# Reading a nanobody's interface with a PE domain

Look first at an arginine on the target, a positive charge lying close to aspartates on a largely acidic, helical face. The target is a PE domain-containing protein from Pseudonocardiaceae, possibly just one domain of it, and our binder is a nanobody. Every structure and binding effect here is a computational prediction, with no experimental measurement behind it.

Target sequence: MGDQFSVQLDRLDSLAGERLPGMAGAMGEALSHLNRVIDETDGAFIAPPSGEADLFAGARTEFRVTTDYLQQVLQDNVGNLELAAKALREIASRYRQADGQG

Starting nanobody: QVQLVESGGGLVQAGGSLRLSCAASGSTRSINQVGWYRQAPGKQRDFLAVIFSEFATNYADSVKGRFTISRDNAKNTAYLQMNSLKVEDTAVYYCAAMAKGRRRFDYWGQGTQVTVSS

Here is the predicted structure of the unmutated complex.
Amino acid sequence: MGDQFSVQLDRLDSLAGERLPGMAGAMGEALSHLNRVIDETDGAFIAPPSGEADLFAGARTEFRVTTDYLQQVLQDNVGNLELAAKALREIASRYRQADGQG
Amino acid sequence: QVQLVESGGGLVQAGGSLRLSCAASGSTRSINQVGWYRQAPGKQRDFLAVIFSEFATNYADSVKGRFTISRDNAKNTAYLQMNSLKVEDTAVYYCAAMAKGRRRFDYWGQGTQVTVSS
């Protein structure tokens, strides 16, 4: 009874303190690299000089739409992982408080 | 519209520490990312650090282990704690913000001078 409850609280602590923050960190590193890719390609993947056909306008648009979407997804997931970790920390704290007060 | 103001720069001896602040005002709820950059005279602006959340940050290799980015959302302020400063860290330091729906850092502060003396 107490052992099963304590093991569940330990698992919540591990999710909240280690696993979810670790996933958020990994996604943050990816997002930082994506920011750099976006900066570099926005500066280099541009329309040709005046008087030349723009053979890559469609590809450039698709690349920007796709990288916009990926950036938004990574940003949202980092935020969602943080919210989940905080929620689990709160749940574990409330259970410990209720259990310790009896 | 977001306005950013850096503070905390100044003169510090090599090996010392300094904490920079970046206070944001205006439409601050839209800010998704805050970054720190620096620019020495005659050089390109260098990326230093970015924060996406309490758990999600990244650093340039040149400052990893010495600099720490953090954020206090209640105060709409980001920080750059700089330890073990070197003369090579002398530059104007800028904070920058990326708002939701934007793909690049569009908001920049005016910069704060950091000078590290030997």
């Amino acid at each position: 009874m107490g052992d099963q409850f304590s093991v569940q609280l330990d698992r919540l602590d591990s999710l909240a303190g280690e696993r979810l923050p670790g996933m958020a960190g990994a996604m943050g590193e990816a997002l930082s690299h994506l920011n750099r890719v976006i900066d570099e390609t926005d500066g280099a993947f541009i329309a040709p000089p005046s008087g030349e056909a723009d053979l890559f306008a469609g590809a450039r648009t698709e690349f920007r739409v796709t990288t916009d979407y990926l950036q938004q997804v990574l940003q949202d997931n980092v935020g969602n992982l943080e919210l989940a970790a905080k929620a689990l920390r709160e749940i574990a704290s409330r259970y410990r408080q209720a259990d310790g007060q009896g | 519209q977001v306005q950013l103001v850096e503070s905390g720069g100044g003169l510090v001896q090599a090996g010392g520490s300094l904490r920079l602040s970046c206070a944001a005002s205006g439409s601050t709820r839209s800010i998704n990312q805050v970054g720190w950059y620096r620019q020495a005279p005659g050089k390109q602006r260098d990326f230093l650090a970015v924060i996406f959340s309490e758990f999600a940050t990244n650093y340039a290799d040149s400052v990893k282990g010495r600099f720490t980015i953090s954020r206090d959302n209640a105060k709409n302020t980001a920080y750059l704690q700089m330890n073990s400063l070197k003369v090579e860290d002398t530059a104007v330091y800028y904070c920058a913000a990326m708002a939701k729906g934007r793909r690049r850092f569009d908001y920049w502060g005016q910069g704060t001078q950091v000078t590290v003396s030997s």

Numbering runs sequentially along each chain, without an antibody scheme. That arginine is the target's Arg64, and the nanobody's CDR3 lies beside it. CDR1 meets the target's Asn35 and Gln75, while CDR2 reaches from Ser32 to Glu82. Each step mutates the template, meaning the best design so far.

## 1. R103L

R103L, in CDR3, is predicted to diminish binding sharply. The nanobody's Arg103 forms salt bridges with the target's Asp42 and Asp68 and hydrogen-bonds to Thr67 and the Arg64 backbone. A leucine side chain can do none of this, which may be why the variant cannot be placed reliably. We keep the starting design.

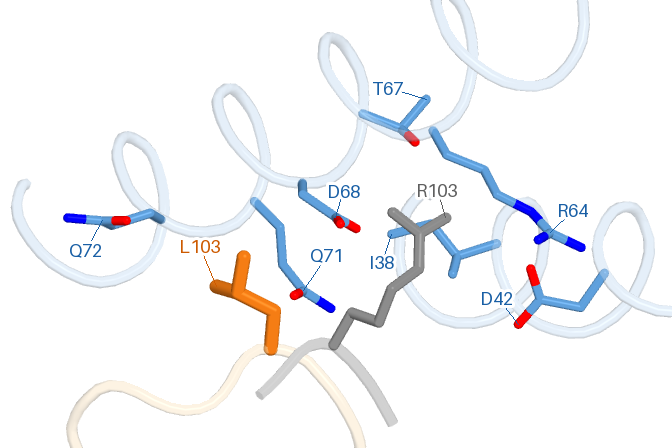
R103L near the target's Asp42, Arg64 and Asp68, with the old side chain gray, the new one orange and target residues blue. Only one of the repeated predictions is pictured each time, with dashes for its possible hydrogen bonds; only those that persist from model to model count as bonds in the text.

## 2. N58D

The calculation favors N58D, in CDR2. Aspartate keeps the asparagine's hydrogen bond to the target's Ser32 and adds a salt bridge with Arg36, which the nanobody's framework Phe47 now touches too. These gains seem to outweigh the like charge of the target's nearby Glu29. This becomes the template.

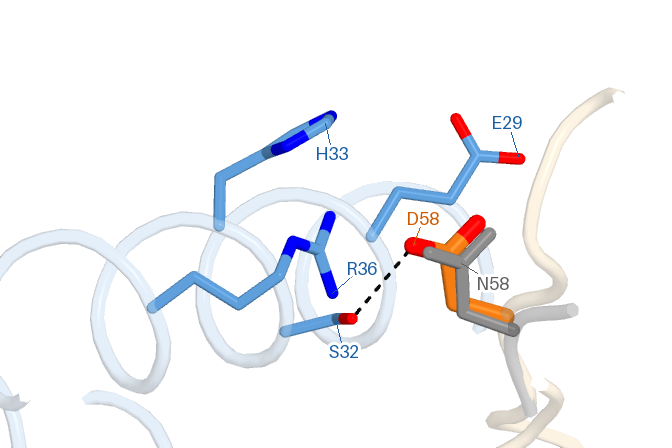
N58D beside the target's Glu29, Ser32 and Arg36.

## 3. A56E/R102F

A56E in CDR2 and R102F in CDR3 are together strongly disfavored by the calculation. In the template, Ala56 rests against the target's Val78, and Arg102 only grazes Gln71. The variant has no dependable modelled position. Glutamate may be too large or too acidic here, but we cannot separate the two mutations, and neither is kept.

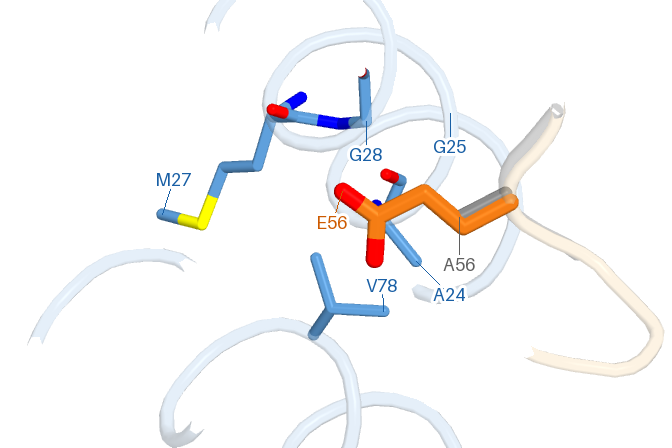
A56E laid onto the template's pose, near the target's Ala24 and Val78.

## 4. V50A/F52Y/R103G

Combining V50A and F52Y in CDR2 with R103G in CDR3 is predicted to diminish binding greatly. Val50 hardly reaches the target's Ser32, whereas Phe52 covers Gly28, Leu31 and Ser32. No trustworthy complex emerges. Removing the Arg103 side chain is a plausible cause, though the other mutations may contribute. The template stands.

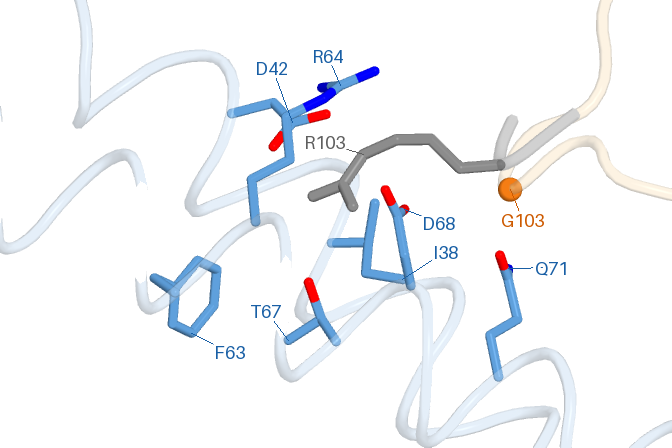
R103G laid onto the template's pose, facing the target's Asp42, Arg64 and Asp68.

## 5. A56T/M98K

With A56T in CDR2 and M98K in CDR3, we get a predicted boost in binding. Thr56 keeps alanine's contact with the target's Val78, reaches Ala24 and hydrogen-bonds to Glu82, as suits a side chain with both a methyl and a hydroxyl. Lys98, like the methionine, stays peripheral. The nanobody's Gln33 also gains a hydrogen bond to the target's Gln75 as Asn32 loses its own. Threonine looks the likelier contributor, but we carry both mutations forward.

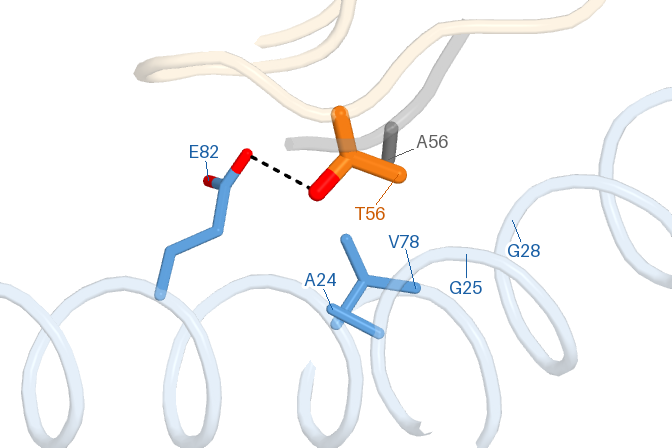
A56T among the target's Ala24, Val78 and Glu82.

## 6. N32T/F52I/K98L

N32T, F52I and K98L, one in each CDR, are favored by the calculation. Where Asn32 simply leaned on the target's Gln75, Thr32 hydrogen-bonds to it through backbone and side chain, and the nanobody's Ser53 bonds to it as well. Ile52 covers the same nonpolar patch as phenylalanine, the target's Gly28, Leu31 and Val78. Leu98 remains marginal. The richer network around Gln75 may explain the gain, and all three mutations enter the template.

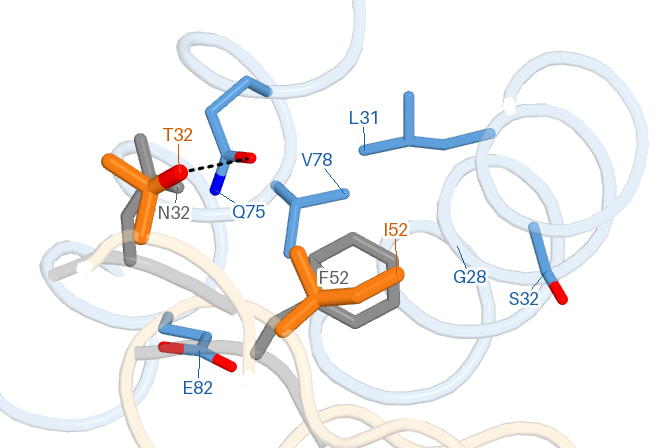
F52I and N32T near the target's Gly28, Leu31, Gln75 and Val78.

## 7. R103L

On this template, R103L in CDR3 is predicted to diminish binding. This time we have a complex to inspect. Leucine touches the target's Ile38 and Asp68 and retains the backbone hydrogen bond to Gln71, but arginine's salt bridges are gone. The nanobody's Arg104 switches its own bridge from the target's Asp39 to Asp42, apparently without making up the loss. Arg103 stays.

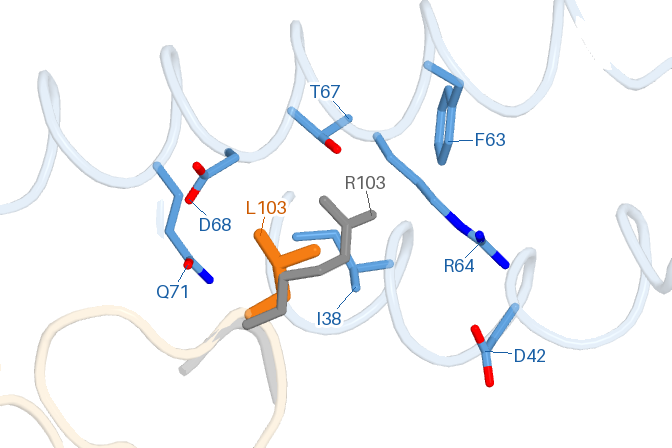
R103L beside the target's Ile38, Asp42, Asp68 and Gln71.

## 8. I52Q/D58H

The CDR2 pair I52Q/D58H is heavily disfavored by the calculation. Gln52 hydrogen-bonds to the backbone of the target's Gly28 but gives up Val78, and His58 loses aspartate's hydrogen bond to Ser32. The nanobody's Thr32 also loses its hydrogen bonds to Gln75. The new polar contacts seem a poor trade, so we discard both mutations.

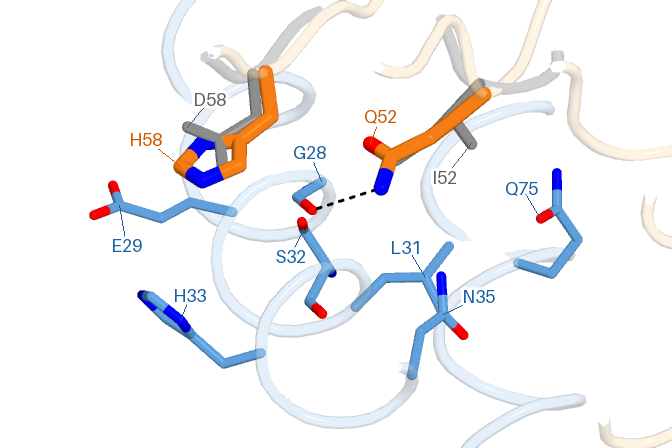
I52Q and D58H near the target's Gly28, Glu29, Leu31 and Ser32.

## 9. I52L/F55L/R103L

Now take I52L and F55L in CDR2 with R103L in CDR3, which together are predicted to diminish binding severely. Leu52 trades the target's Val78 for Ser32, Leu55 preserves phenylalanine's contacts with Glu82, and Leu103 again lacks the salt bridges. The nanobody's Thr32 comes away from Gln75. The drop exceeds that of R103L alone, suggesting that the CDR2 mutations add a cost. Nothing is kept.

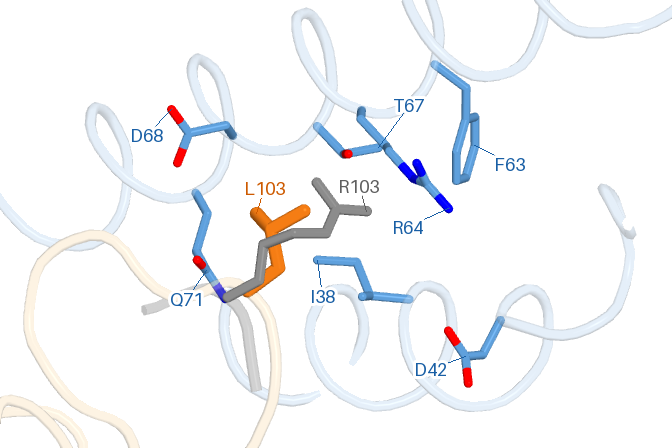
R103L among the target's Ile38, Arg64, Asp68 and Gln71.

## 10. Q33T/I52A/F105Q

For Q33T, I52A and F105Q, spread across the three CDRs, the calculation is strongly unfavorable. In the template, Gln33 hydrogen-bonds to the target's Asn35 and Gln75, Ile52 covers the Leu31 patch, and Phe105 lies against Asn35. Smaller side chains could strip the middle of the interface, but without a credible pose that is conjecture. The template is unchanged.

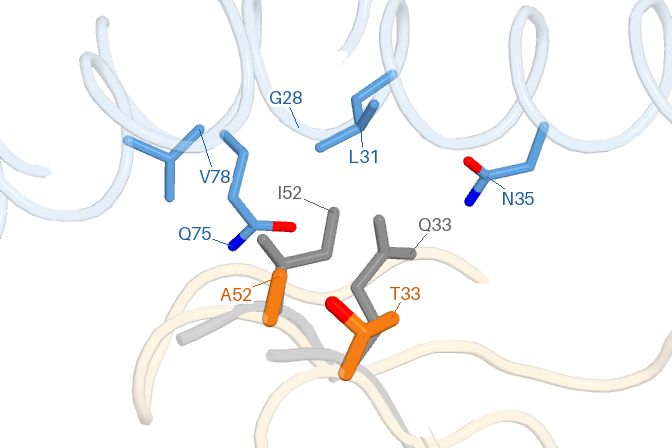
I52A and Q33T laid onto the template's pose, near the target's Leu31, Asn35 and Gln75.

## 11. S53N

S53N, in CDR2, leaves predicted binding about the same. Asparagine hydrogen-bonds to the target's Gln75 as serine does, although the nanobody's Thr32 loses its backbone bond to that residue. Either small polar side chain appears acceptable, and we stay with serine.

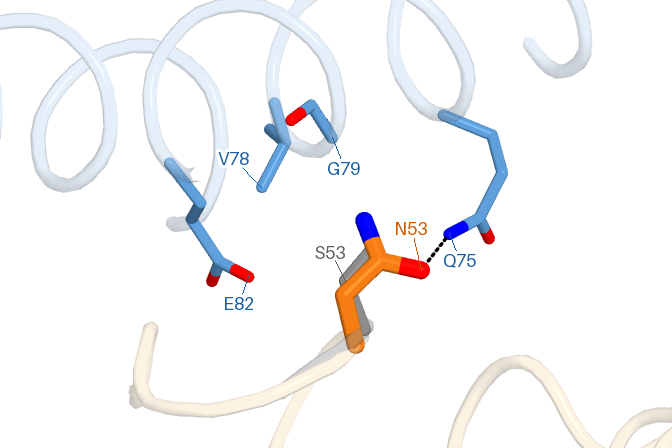
S53N beside the target's Gln75, Val78 and Glu82.

## 12. T32E/L98I

The calculation is essentially indifferent to T32E in CDR1 paired with L98I in CDR3. Glu32 loses threonine's side-chain hydrogen bond to the target's Gln75, yet still lies against it and keeps the backbone bond. Ile98 just brushes Asn35. The threonine hydroxyl may therefore be dispensable, but the template holds.

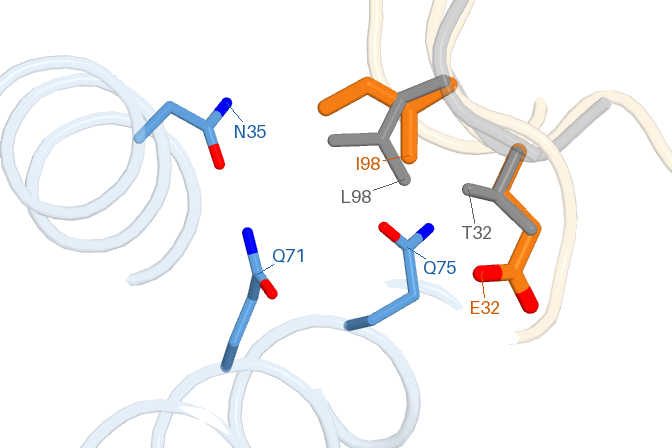
T32E and L98I near the target's Asn35, Gln71 and Gln75.

## 13. E54R/F55D/R103N

E54R and F55D in CDR2, joined by R103N in CDR3, are predicted to diminish binding. Arg54 loses glutamate's salt bridge with the target's Lys86, and Asp55 loses phenylalanine's packing against Glu82, though both keep their backbone bonds to Glu82. Asn103 hydrogen-bonds to Gln71 and the Asp68 backbone but cannot form salt bridges. Any of these losses could matter, and we set the variant aside.

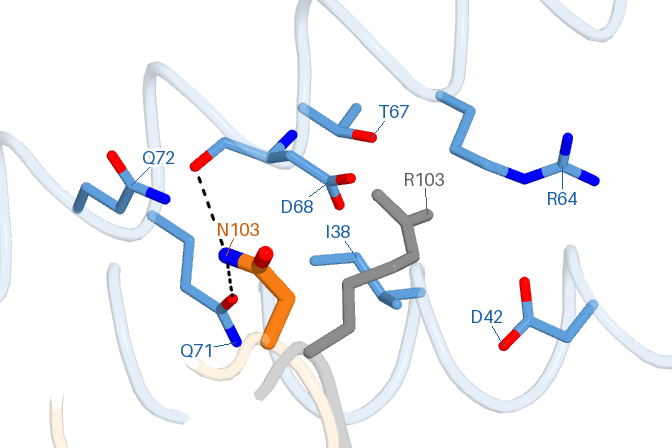
R103N near the target's Asp42, Asp68 and Gln71.

## 14. T56D/L98V

T56D in CDR2 with L98V in CDR3 brings a steep fall in predicted binding, and the variant's placement is uncertain. Leu98 has little contact to lose, while Thr56 sits among the target's Ala24, Val78 and Glu82. As in step 3, an acid here may be repelled by Glu82, though neither step tests it alone. We retain the template.

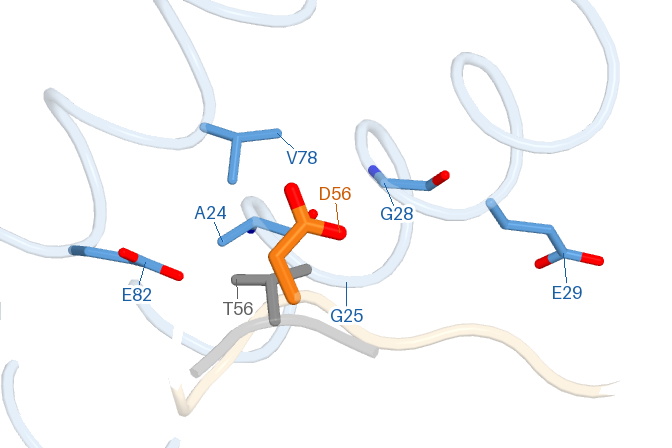
T56D laid onto the template's pose, beside the target's Ala24, Val78 and Glu82.

## 15. I52W/F55N/R103H

The calculation strongly disfavors I52W and F55N in CDR2 combined with R103H in CDR3. There is no convincing complex to examine. Tryptophan may crowd the target's Gly28 and Leu31, asparagine offers less surface to Glu82, and histidine is short and mostly uncharged for a place between Asp42 and Asp68. None is adopted.

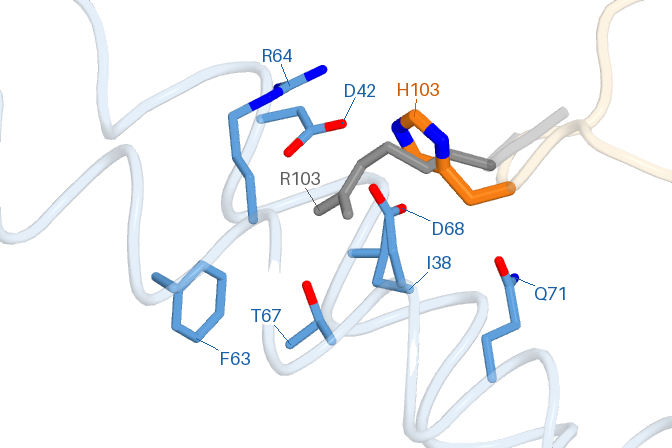
R103H laid onto the template's pose, facing the target's Asp42, Arg64 and Asp68.

## 16. I52V/R103Y

I52V in CDR2 plus R103Y in CDR3 is predicted to diminish binding by a wide margin. The shorter Val52 keeps the target's Leu31 but loses Gly28 and Val78. Tyr103 touches Asp68 and hydrogen-bonds to Gln72, abandoning arginine's network. A new salt bridge from the nanobody's framework Arg45 to the target's Asp39 seems insufficient to compensate, and the template remains.

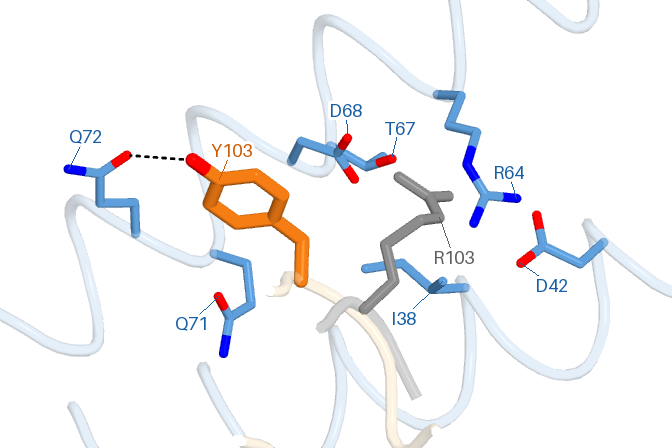
R103Y near the target's Asp42, Asp68 and Gln72.

## What this target wants

The best design is the one from step 6, carrying N32T/F52I/A56T/N58D/M98L. The calculation favors it greatly over the start and models its interface with confidence.

Final nanobody: QVQLVESGGGLVQAGGSLRLSCAASGSTRSITQVGWYRQAPGKQRDFLAVIISEFTTDYADSVKGRFTISRDNAKNTAYLQMNSLKVEDTAVYYCAALAKGRRRFDYWGQGTQVTVSS

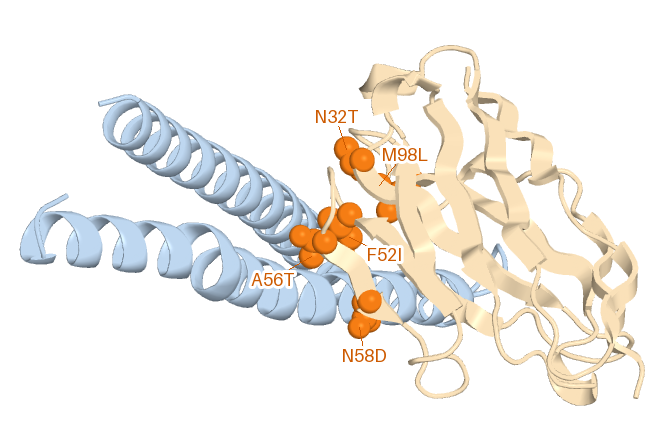
The whole final complex, with the target pale blue, the nanobody pale orange and side chains that differ from the start as orange spheres.

Above all, the predictions favor arginine at nanobody position 103, reaching the target's Asp42 and Asp68 despite the nearby Arg64. Every variant that replaces it does worse, although only leucine is tested alone. Beside it, the nanobody's Arg104 pairs with the target's Asp39.

In the middle, the predictions favor polar groups at nanobody positions 32, 33 and 53 around the target's Gln75, with some latitude at 32 and 53. Position 52 suits a hydrophobic side chain, such as isoleucine, that spans the target's Gly28, Leu31 and Val78.

Along the rest of CDR2, they favor backbone hydrogen bonds from positions 54 to 56 to the target's Glu82, a small hydroxyl-bearing side chain at 56, and aspartate at 58. That aspartate keeps its hydrogen bond to the target's Ser32 in the final model, though its bridge to Arg36 does not persist. Position 98 contributes little direct contact.

The predictions chiefly warn against giving up Arg103. More tentatively, since these mutations always come with others, they argue against an acid at 56 and a small, polar or very bulky side chain at 52.